# Minibinder design against a rubredoxin-like protein from Theionarchaea

The starting design is an 88-residue helical minibinder that lies against a rubredoxin-like domain-containing protein from unclassified Theionarchaea, mainly through binder helices 3 and 4. All structures and binding effects here are computed, and none has been tested at the bench.

Target sequence, possibly one domain of the protein: MVTAYECESCYTVVYTEGKEKPFCPICRGRMLEKEESIPKKAKKITCPKCDREFYMMREPFKCPFCDYNFSLGTYW

Starting binder: SNRLQRIIIELSREIIRILRNGESRGEAERLLRIIIEIFRELRKRAKSERAREYYEIFIETLERMLKRGNYEGIVRILEDAIDIFAAA

Co-folded model of the target and the binder:
């Protein structure tokens, strides 16, 4: 079962099959469970540090479960 | 890091200092609007689609937080910007 979470501060949405509650991967804010089906366009993201999986419609700054910085290596 | 990214770092530090010291929120807001304009210029100059997406996320998130008066959220985003661009 995929659960949707929405950030109360920036409204970023994370979808996860795990039981761990995420924190916001954009602003690190508190997330609240939301009734929403995962969109078909949501991209599966696997954290290279903690191996947890989640889905988003956008690029994360940080892993919602650990402190891994996804922006490393970006060609700015 | 390029010059515009370094300016973002310095302005971000100043905004964080102002907000944490309880100084003028009007001044912090003025500086934040400058940061947002710099992010818009960086978005124009972005060297990859991934960079452009990150700049867009910064712009949208800061604008939303400023509109709602979420200054604690602004500080968190600016700390992330410092971290990200100091490593660039």
């Amino acid at each position: 079962m995929v659960t949707a979470y929405e950030c109360e501060s920036c409204y970023t949405v994370v979808y996860t099959e795990g039981k761990e509650k995420p924190f916001c991967p954009i602003c690190r804010g508190r997330m609240l469970e939301k009734e929403e089906s995962i969109p078909k366009k949501a991209k599966k993201i696997t954290c290279p540090k903690c191996d947890r999986e989640f889905y988003m419609m956008r690029e994360p700054f940080k892993c919602p479960f650990c402190d891994y910085n996804f922006s490393l290596g970006t060609y700015w | 890091s390029n010059r515009l990214q370094r300016i973002i770092i310095e302005l971000s530090r100043e905004i964080i200092r102002i907000l944490r010291n309880g100084e003028s929120r009007g001044e912090a807001e003025r500086l934040l609007r400058i940061i947002i304009e710099i992010f818009r210029e960086l978005r124009k100059r972005a060297k990859s689609e991934r960079a452009r997406e990150y700049y867009e996320i910064f712009i949208e998130t800061l604008e939303r937080m400023l509109k709602r008066g979420n200054y604690e959220g602004i500080v968190r985003i600016l700390e992330d910007a410092i971290d990200i661009f100091a490593a660039a």

The site consists mostly of loops. Binder Tyr54, Ile57 and Phe58 meet target Phe61, while the loop before helix 3 and several helical side chains surround target Trp76. Binder Arg64 and Arg68 reach target Tyr11, and binder Glu60 and Asp80 pair with basic target residues. Each mutant is made from, and compared with, the best design so far, called the incumbent. Mutations always refer to the binder.

Mutant 1. E53A+Y54L is a poorer predicted binder than the start. In helix 3, Tyr54 lies against target Glu59, Phe61, Ser71 and Trp76 and hydrogen-bonds to the Pro60 backbone. The smaller, nonpolar leucine keeps only Phe61 and Trp76, and Ala53 all but loses target Glu59. Either mutation could be responsible.

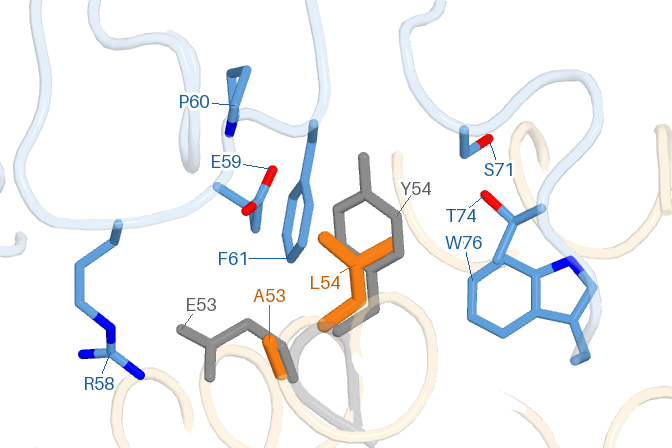
E53A+Y54L near target Glu59, Pro60, Phe61 and Trp76, with old side chains gray, new ones orange and target residues blue. Here and below, any dashes link polar atoms that lie close in one sampled model; a bond that most other predictions lack is treated as absent in the text.

Mutant 2. With F58M in helix 3, predicted binding is stronger, and this becomes the incumbent. Both side chains rest on target Phe61, but flexible methionine may let its neighbours settle differently. Binder Ile77 now reaches Phe61, Ile84 meets target Leu72, and Asp80 hydrogen-bonds to target Asn69, although Tyr54 loses target Glu59 and Pro60.

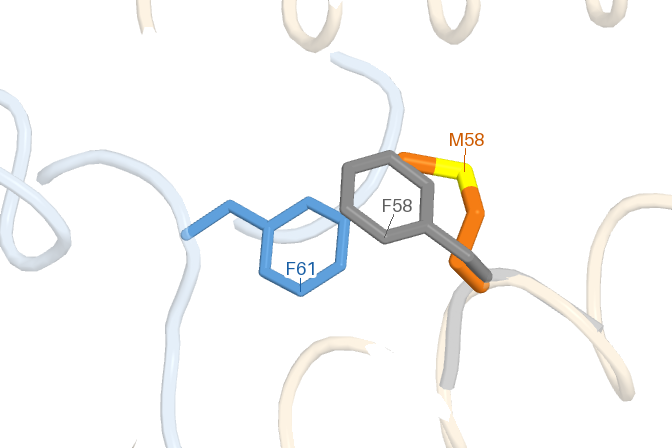
F58M beside target Phe61.

Mutant 3. D80E in helix 4 weakens predicted binding and is dropped. Glutamate preserves the salt bridge to target Lys62 and touches Arg28, but gives up the hydrogen bond to Asn69. Binder Ile84 also leaves target Leu72. The longer acid may fit less well, despite new contacts elsewhere.

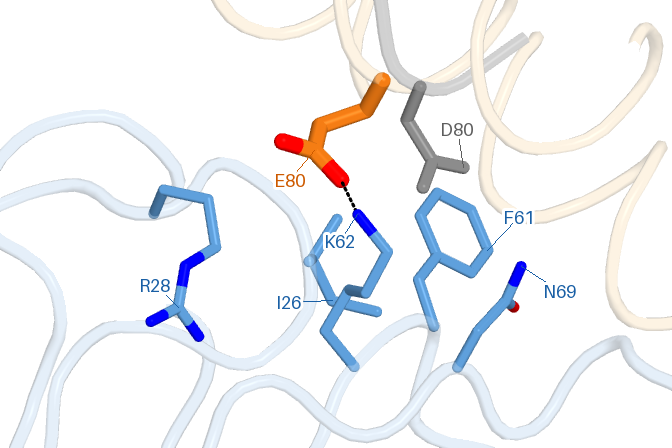
D80E with target Arg28, Phe61, Lys62 and Asn69.

Mutant 4. N70L+A88G leaves predicted binding about the same, so the incumbent stays. Both positions lie in loops. Leu70 replaces a hydrogen bond to target Ser9 with packing, and Gly88 loses a marginal touch on target Trp76. New hydrogen bonds from binder Arg68 to the backbone of target Glu8 and Ser9 may compensate.

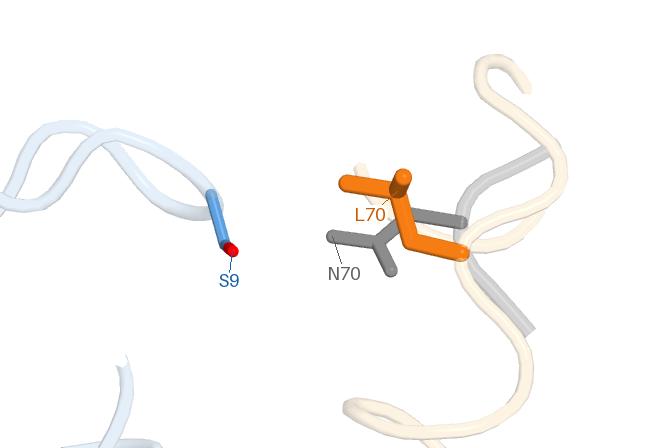
N70L beside target Ser9.

Mutant 5. Under K47D+S48Y+E53Q+R76K, the modelled interface deteriorates sharply. In the loop before helix 3, Asp47 loses target Tyr75 and Trp76, and Tyr48 still touches Tyr75 but lacks serine's hydrogen bond to its backbone. In helix 4, Lys76 does not reproduce arginine's hydrogen bonds to target Ser9 and the Cys27 backbone. Gln53 removes a like-charge pairing with target Glu59, but any benefit is outweighed.

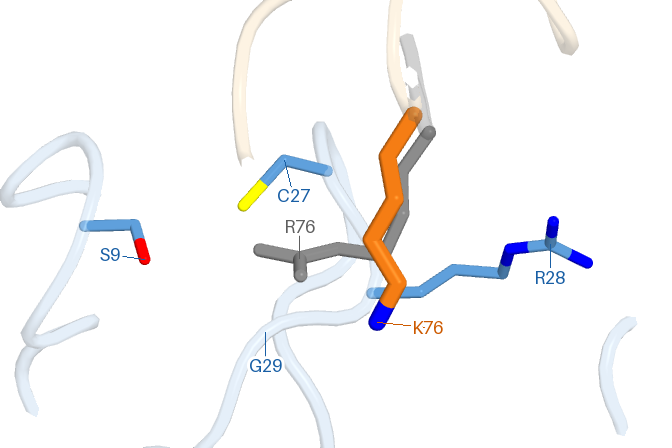
R76K with target Ser9, Cys27, Arg28 and Gly29.

Mutant 6. A51T alone makes a much poorer predicted binder. Threonine in helix 3 still contacts target Trp76, but binder Gln5 loses that residue, and Lys47 loses both its backbone hydrogen bond to Trp76 and its packing on target Tyr75. A side chain branched so close to the backbone may crowd this corner.

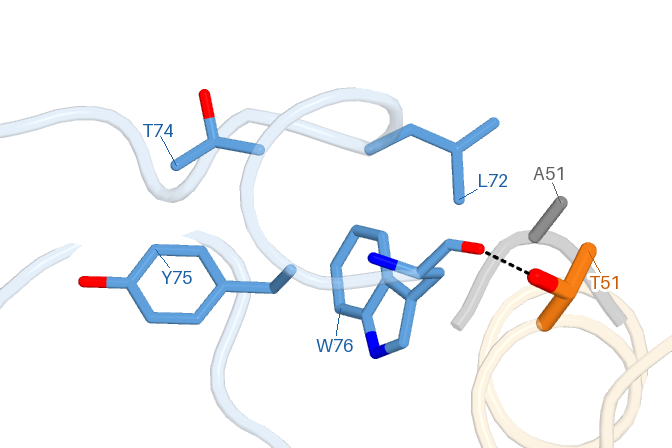
A51T with target Thr74, Tyr75 and Trp76.

Mutant 7. Predicted binding is far weaker with R76Q+A88I. Glutamine, shorter and uncharged, only grazes target Cys27, Arg28 and Gly29 and loses arginine's hydrogen bonds. Ile88 gains packing on target Trp76, while binder Gln5 loses it. Suspicion falls on position 76, though this pair does not isolate it.

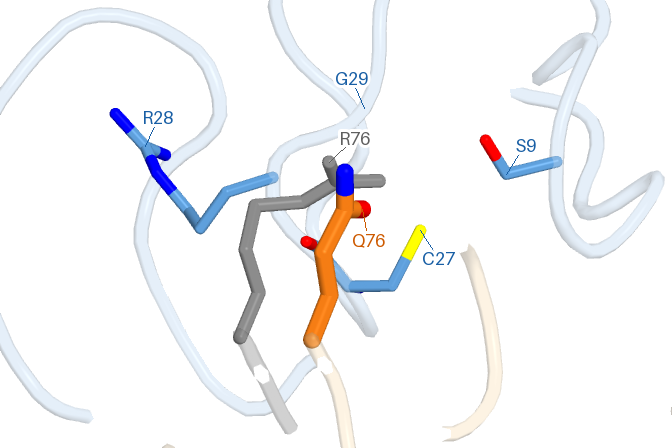
R76Q with target Ser9, Cys27, Arg28 and Gly29.

Mutant 8. The modelled interface deteriorates with E56S in helix 3. Both side chains merely brush target Arg58, so the contacts do not explain the result. Glutamate may contribute longer-range attraction to the arginine, or support the helix better than serine does.

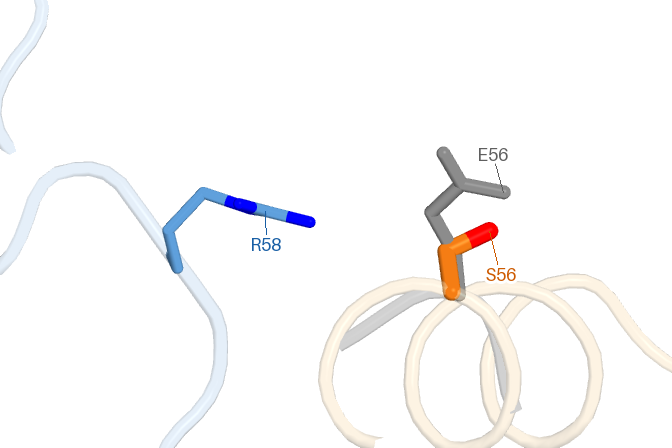
E56S near target Arg58.

Mutant 9. R68Y+D80L is a far poorer predicted binder. In helix 3, Tyr68 loses arginine's hydrogen bond and packing with target Tyr11. Leu80 trades polar links to target Lys62 and Asn69 for contact with Phe61, which binder Ile77 no longer reaches. The cost cannot be divided between the mutations.

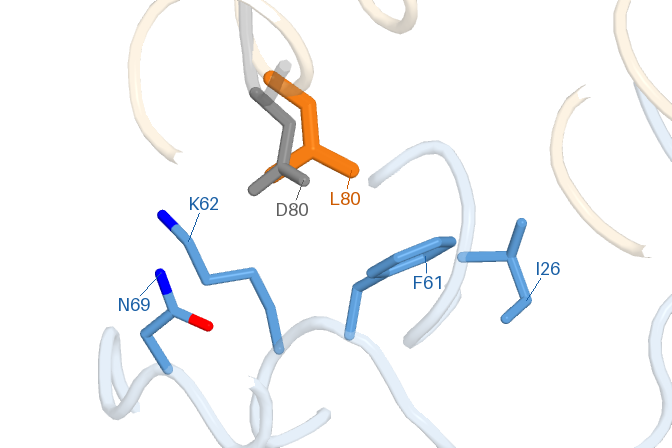
D80L with target Ile26, Phe61, Lys62 and Asn69.

Mutant 10. The modelled interface improves with I77M+D80V, both in helix 4, and the pair is carried forward. Met77 retains isoleucine's contacts with target Ile26, Cys27 and Phe61. Val80 gives up target Lys62 and Asn69 to sit against Cys27 and Phe61, while binder Asp83 takes over the Lys62 salt bridge. Binder Tyr54 regains target Glu59 and Pro60, although Arg76 loses its hydrogen bond to Cys27. A compact nonpolar residue plausibly suits this greasy patch, but the credit is shared with Met77.

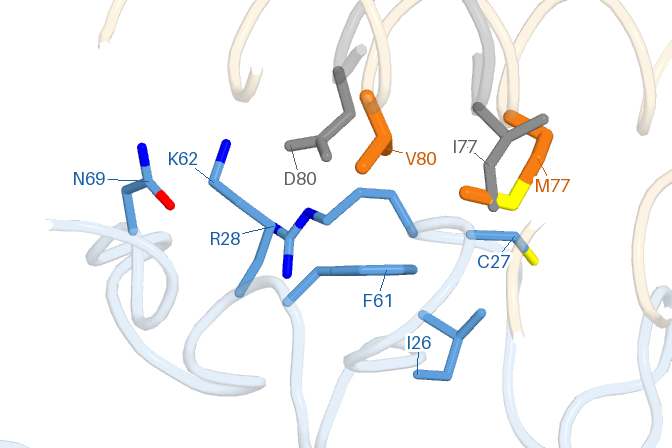
I77M+D80V with target Ile26, Cys27, Phe61 and Lys62.

Mutant 11. E53D+Y55F+R68A+R76Y weakens predicted binding greatly. Asp53 stays close to the like charge of target Glu59 without packing against it, and Phe55 shifts from target Trp76 to Tyr75. Ala68 is too short to hold target Tyr11, and Tyr76 keeps target Cys27 and Gly29 but loses Arg28. Binder residues 47, 48 and 50 also lose hydrogen bonds to the target backbone, so the damage appears widespread.

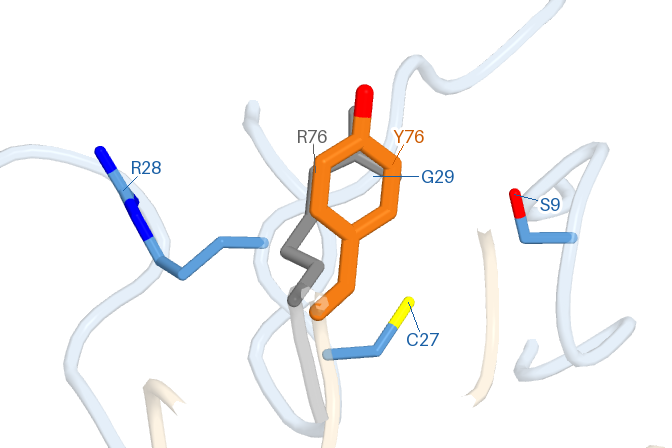
R76Y with target Cys27, Arg28 and Gly29.

Mutant 12. Q5F+R50K+A51P+A81I is a better predicted binder and becomes the incumbent. Phe5 in helix 1 puts an aromatic ring where glutamine met target Trp76. Lys50 keeps the hydrogen bond to the target Phe70 backbone and adds one to Thr74. Pro51 touches both Thr74 and Trp76, and sits early in helix 3, where proline is often tolerated. Position 81 makes no lasting target contact before or after. Binder Lys47 lets go of target Tyr75 and Trp76, so those contacts appear dispensable here. No single mutation can claim the gain.

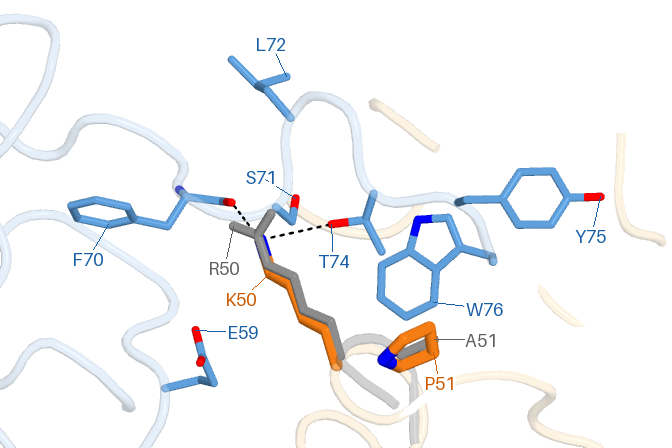
R50K+A51P with target Phe70, Thr74 and Trp76.

Mutant 13. Predicted binding is weaker with Y54F+E56K. Phe54 preserves the ring's packing but has no hydroxyl to hydrogen-bond with the target Pro60 backbone. Lys56 brings a positive charge close to target Arg58, and binder Lys50 loses its bond to target Thr74. Both the missing hydroxyl and the repulsion are plausible causes.

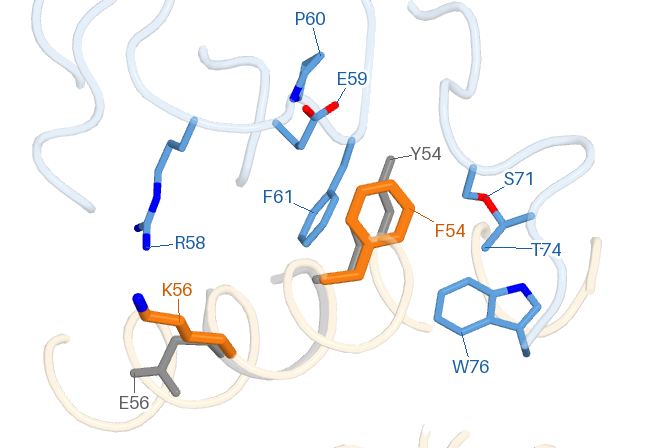
Y54F+E56K with target Arg58, Glu59, Pro60 and Phe61.

Mutant 14. With P51V+Y54L+T61Y+I84M, the modelled interface deteriorates badly. Val51 leaves target Thr74 and Trp76 for Tyr75. Leu54 also meets Tyr75, but keeps only Phe61 of tyrosine's partners, and binder Lys50 loses its hydrogen bonds. Tyr61 adds packing on target Cys10 and Cys27, and Met84 retains isoleucine's partners. Valine branches as threonine does, so crowding at position 51 may again contribute.

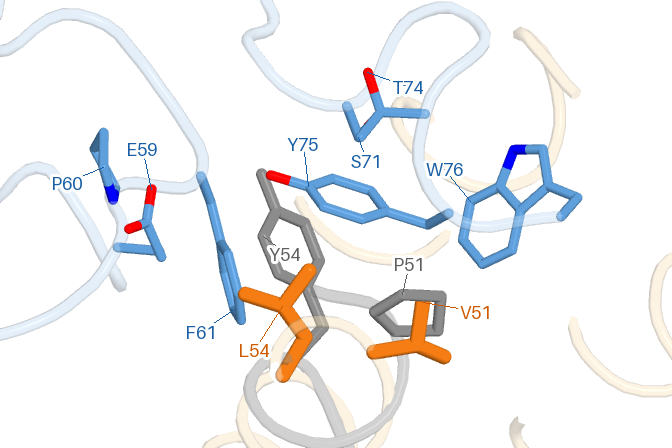
P51V+Y54L with target Phe61, Thr74, Tyr75 and Trp76.

Mutant 15. I84F in helix 4 gives a poorer predicted binder. Phenylalanine keeps target Phe61, Ser71 and Trp76, and its backbone gains a hydrogen bond to Ser71. However, binder Lys50 loses its bonds to target Phe70 and Thr74, and Pro51 loses Thr74. The larger ring may displace the target's C-terminal loop from the start of helix 3.

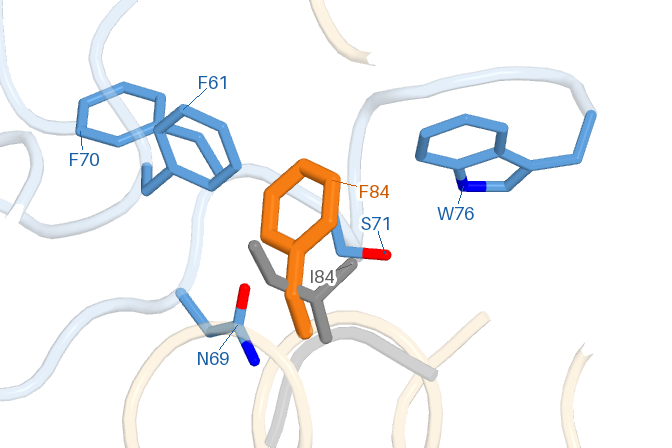
I84F with target Phe61, Phe70, Ser71 and Trp76.

Mutant 16. For E56A+R68Q+R76K+F85N, predicted binding is much weaker. Ala56 loses a faint contact with target Arg58, and Gln68 still hydrogen-bonds to target Tyr11 but no longer packs against it. Lys76 only skims target Cys27 and Gly29, and small, polar Asn85 in helix 4 nearly loses target Trp76. Binder Lys50 and Pro51 shed contacts too, leaving several possible causes.

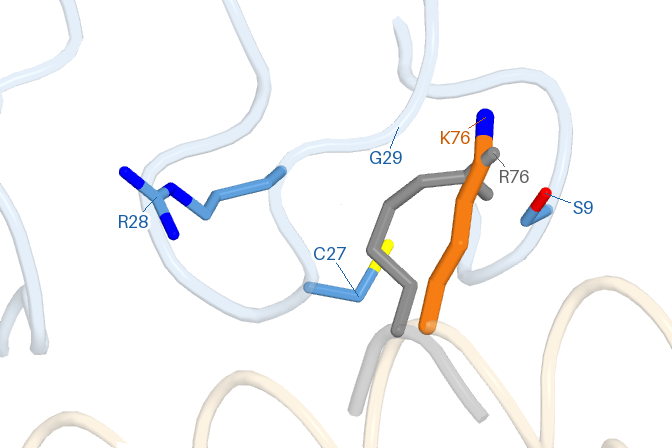
R76K with target Cys27, Arg28 and Gly29.

The best design overall is mutant 12, which carries Q5F+R50K+A51P+F58M+I77M+D80V+A81I. It is a far better predicted binder than the start, and its interface is modelled with confidence.

Final binder: SNRLFRIIIELSREIIRILRNGESRGEAERLLRIIIEIFRELRKRAKSEKPREYYEIMIETLERMLKRGNYEGIVRMLEVIIDIFAAA

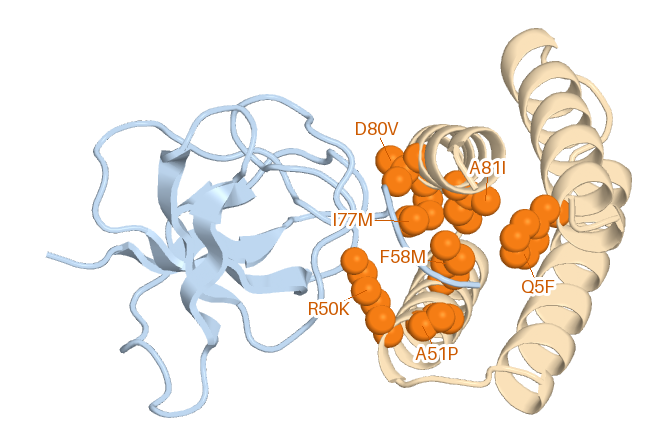
The final complex, with the target pale blue, the binder pale orange and side chains that differ from the start as orange spheres.

The predictions favor close nonpolar packing around target Phe61 and Trp76. Binder Ile57, Met58, Met77 and Val80 cover Phe61 and the neighbouring Ile26 and Cys27, while Phe5, Pro51, Tyr55 and Phe85 surround Trp76. Tyr54 and Ile84 bridge the two patches. Fit seems to matter more than bulk, since methionine beats phenylalanine at 58 and isoleucine beats it at 84. Of the gains, only F58M is isolated.

Around this core, the predictions favor polar side chains that reach the target's backbone or complement its charges. These are binder Lys50 toward target Phe70 and Thr74, the Tyr54 hydroxyl toward Pro60, Glu56 and Glu60 near Arg58, Asp83 at Lys62, and Arg64 and Arg68 at Tyr11. Binder Arg76 lies along target Cys27 to Gly29.

The models disfavor threonine and perhaps valine at binder position 51, loss of the acid at 56, glutamate at 80 and phenylalanine at 84. Every mutant replacing Tyr54, Arg68 or Arg76 also has weaker predicted binding, always alongside other mutations, so these residues are worth keeping even though their separate contributions are unresolved.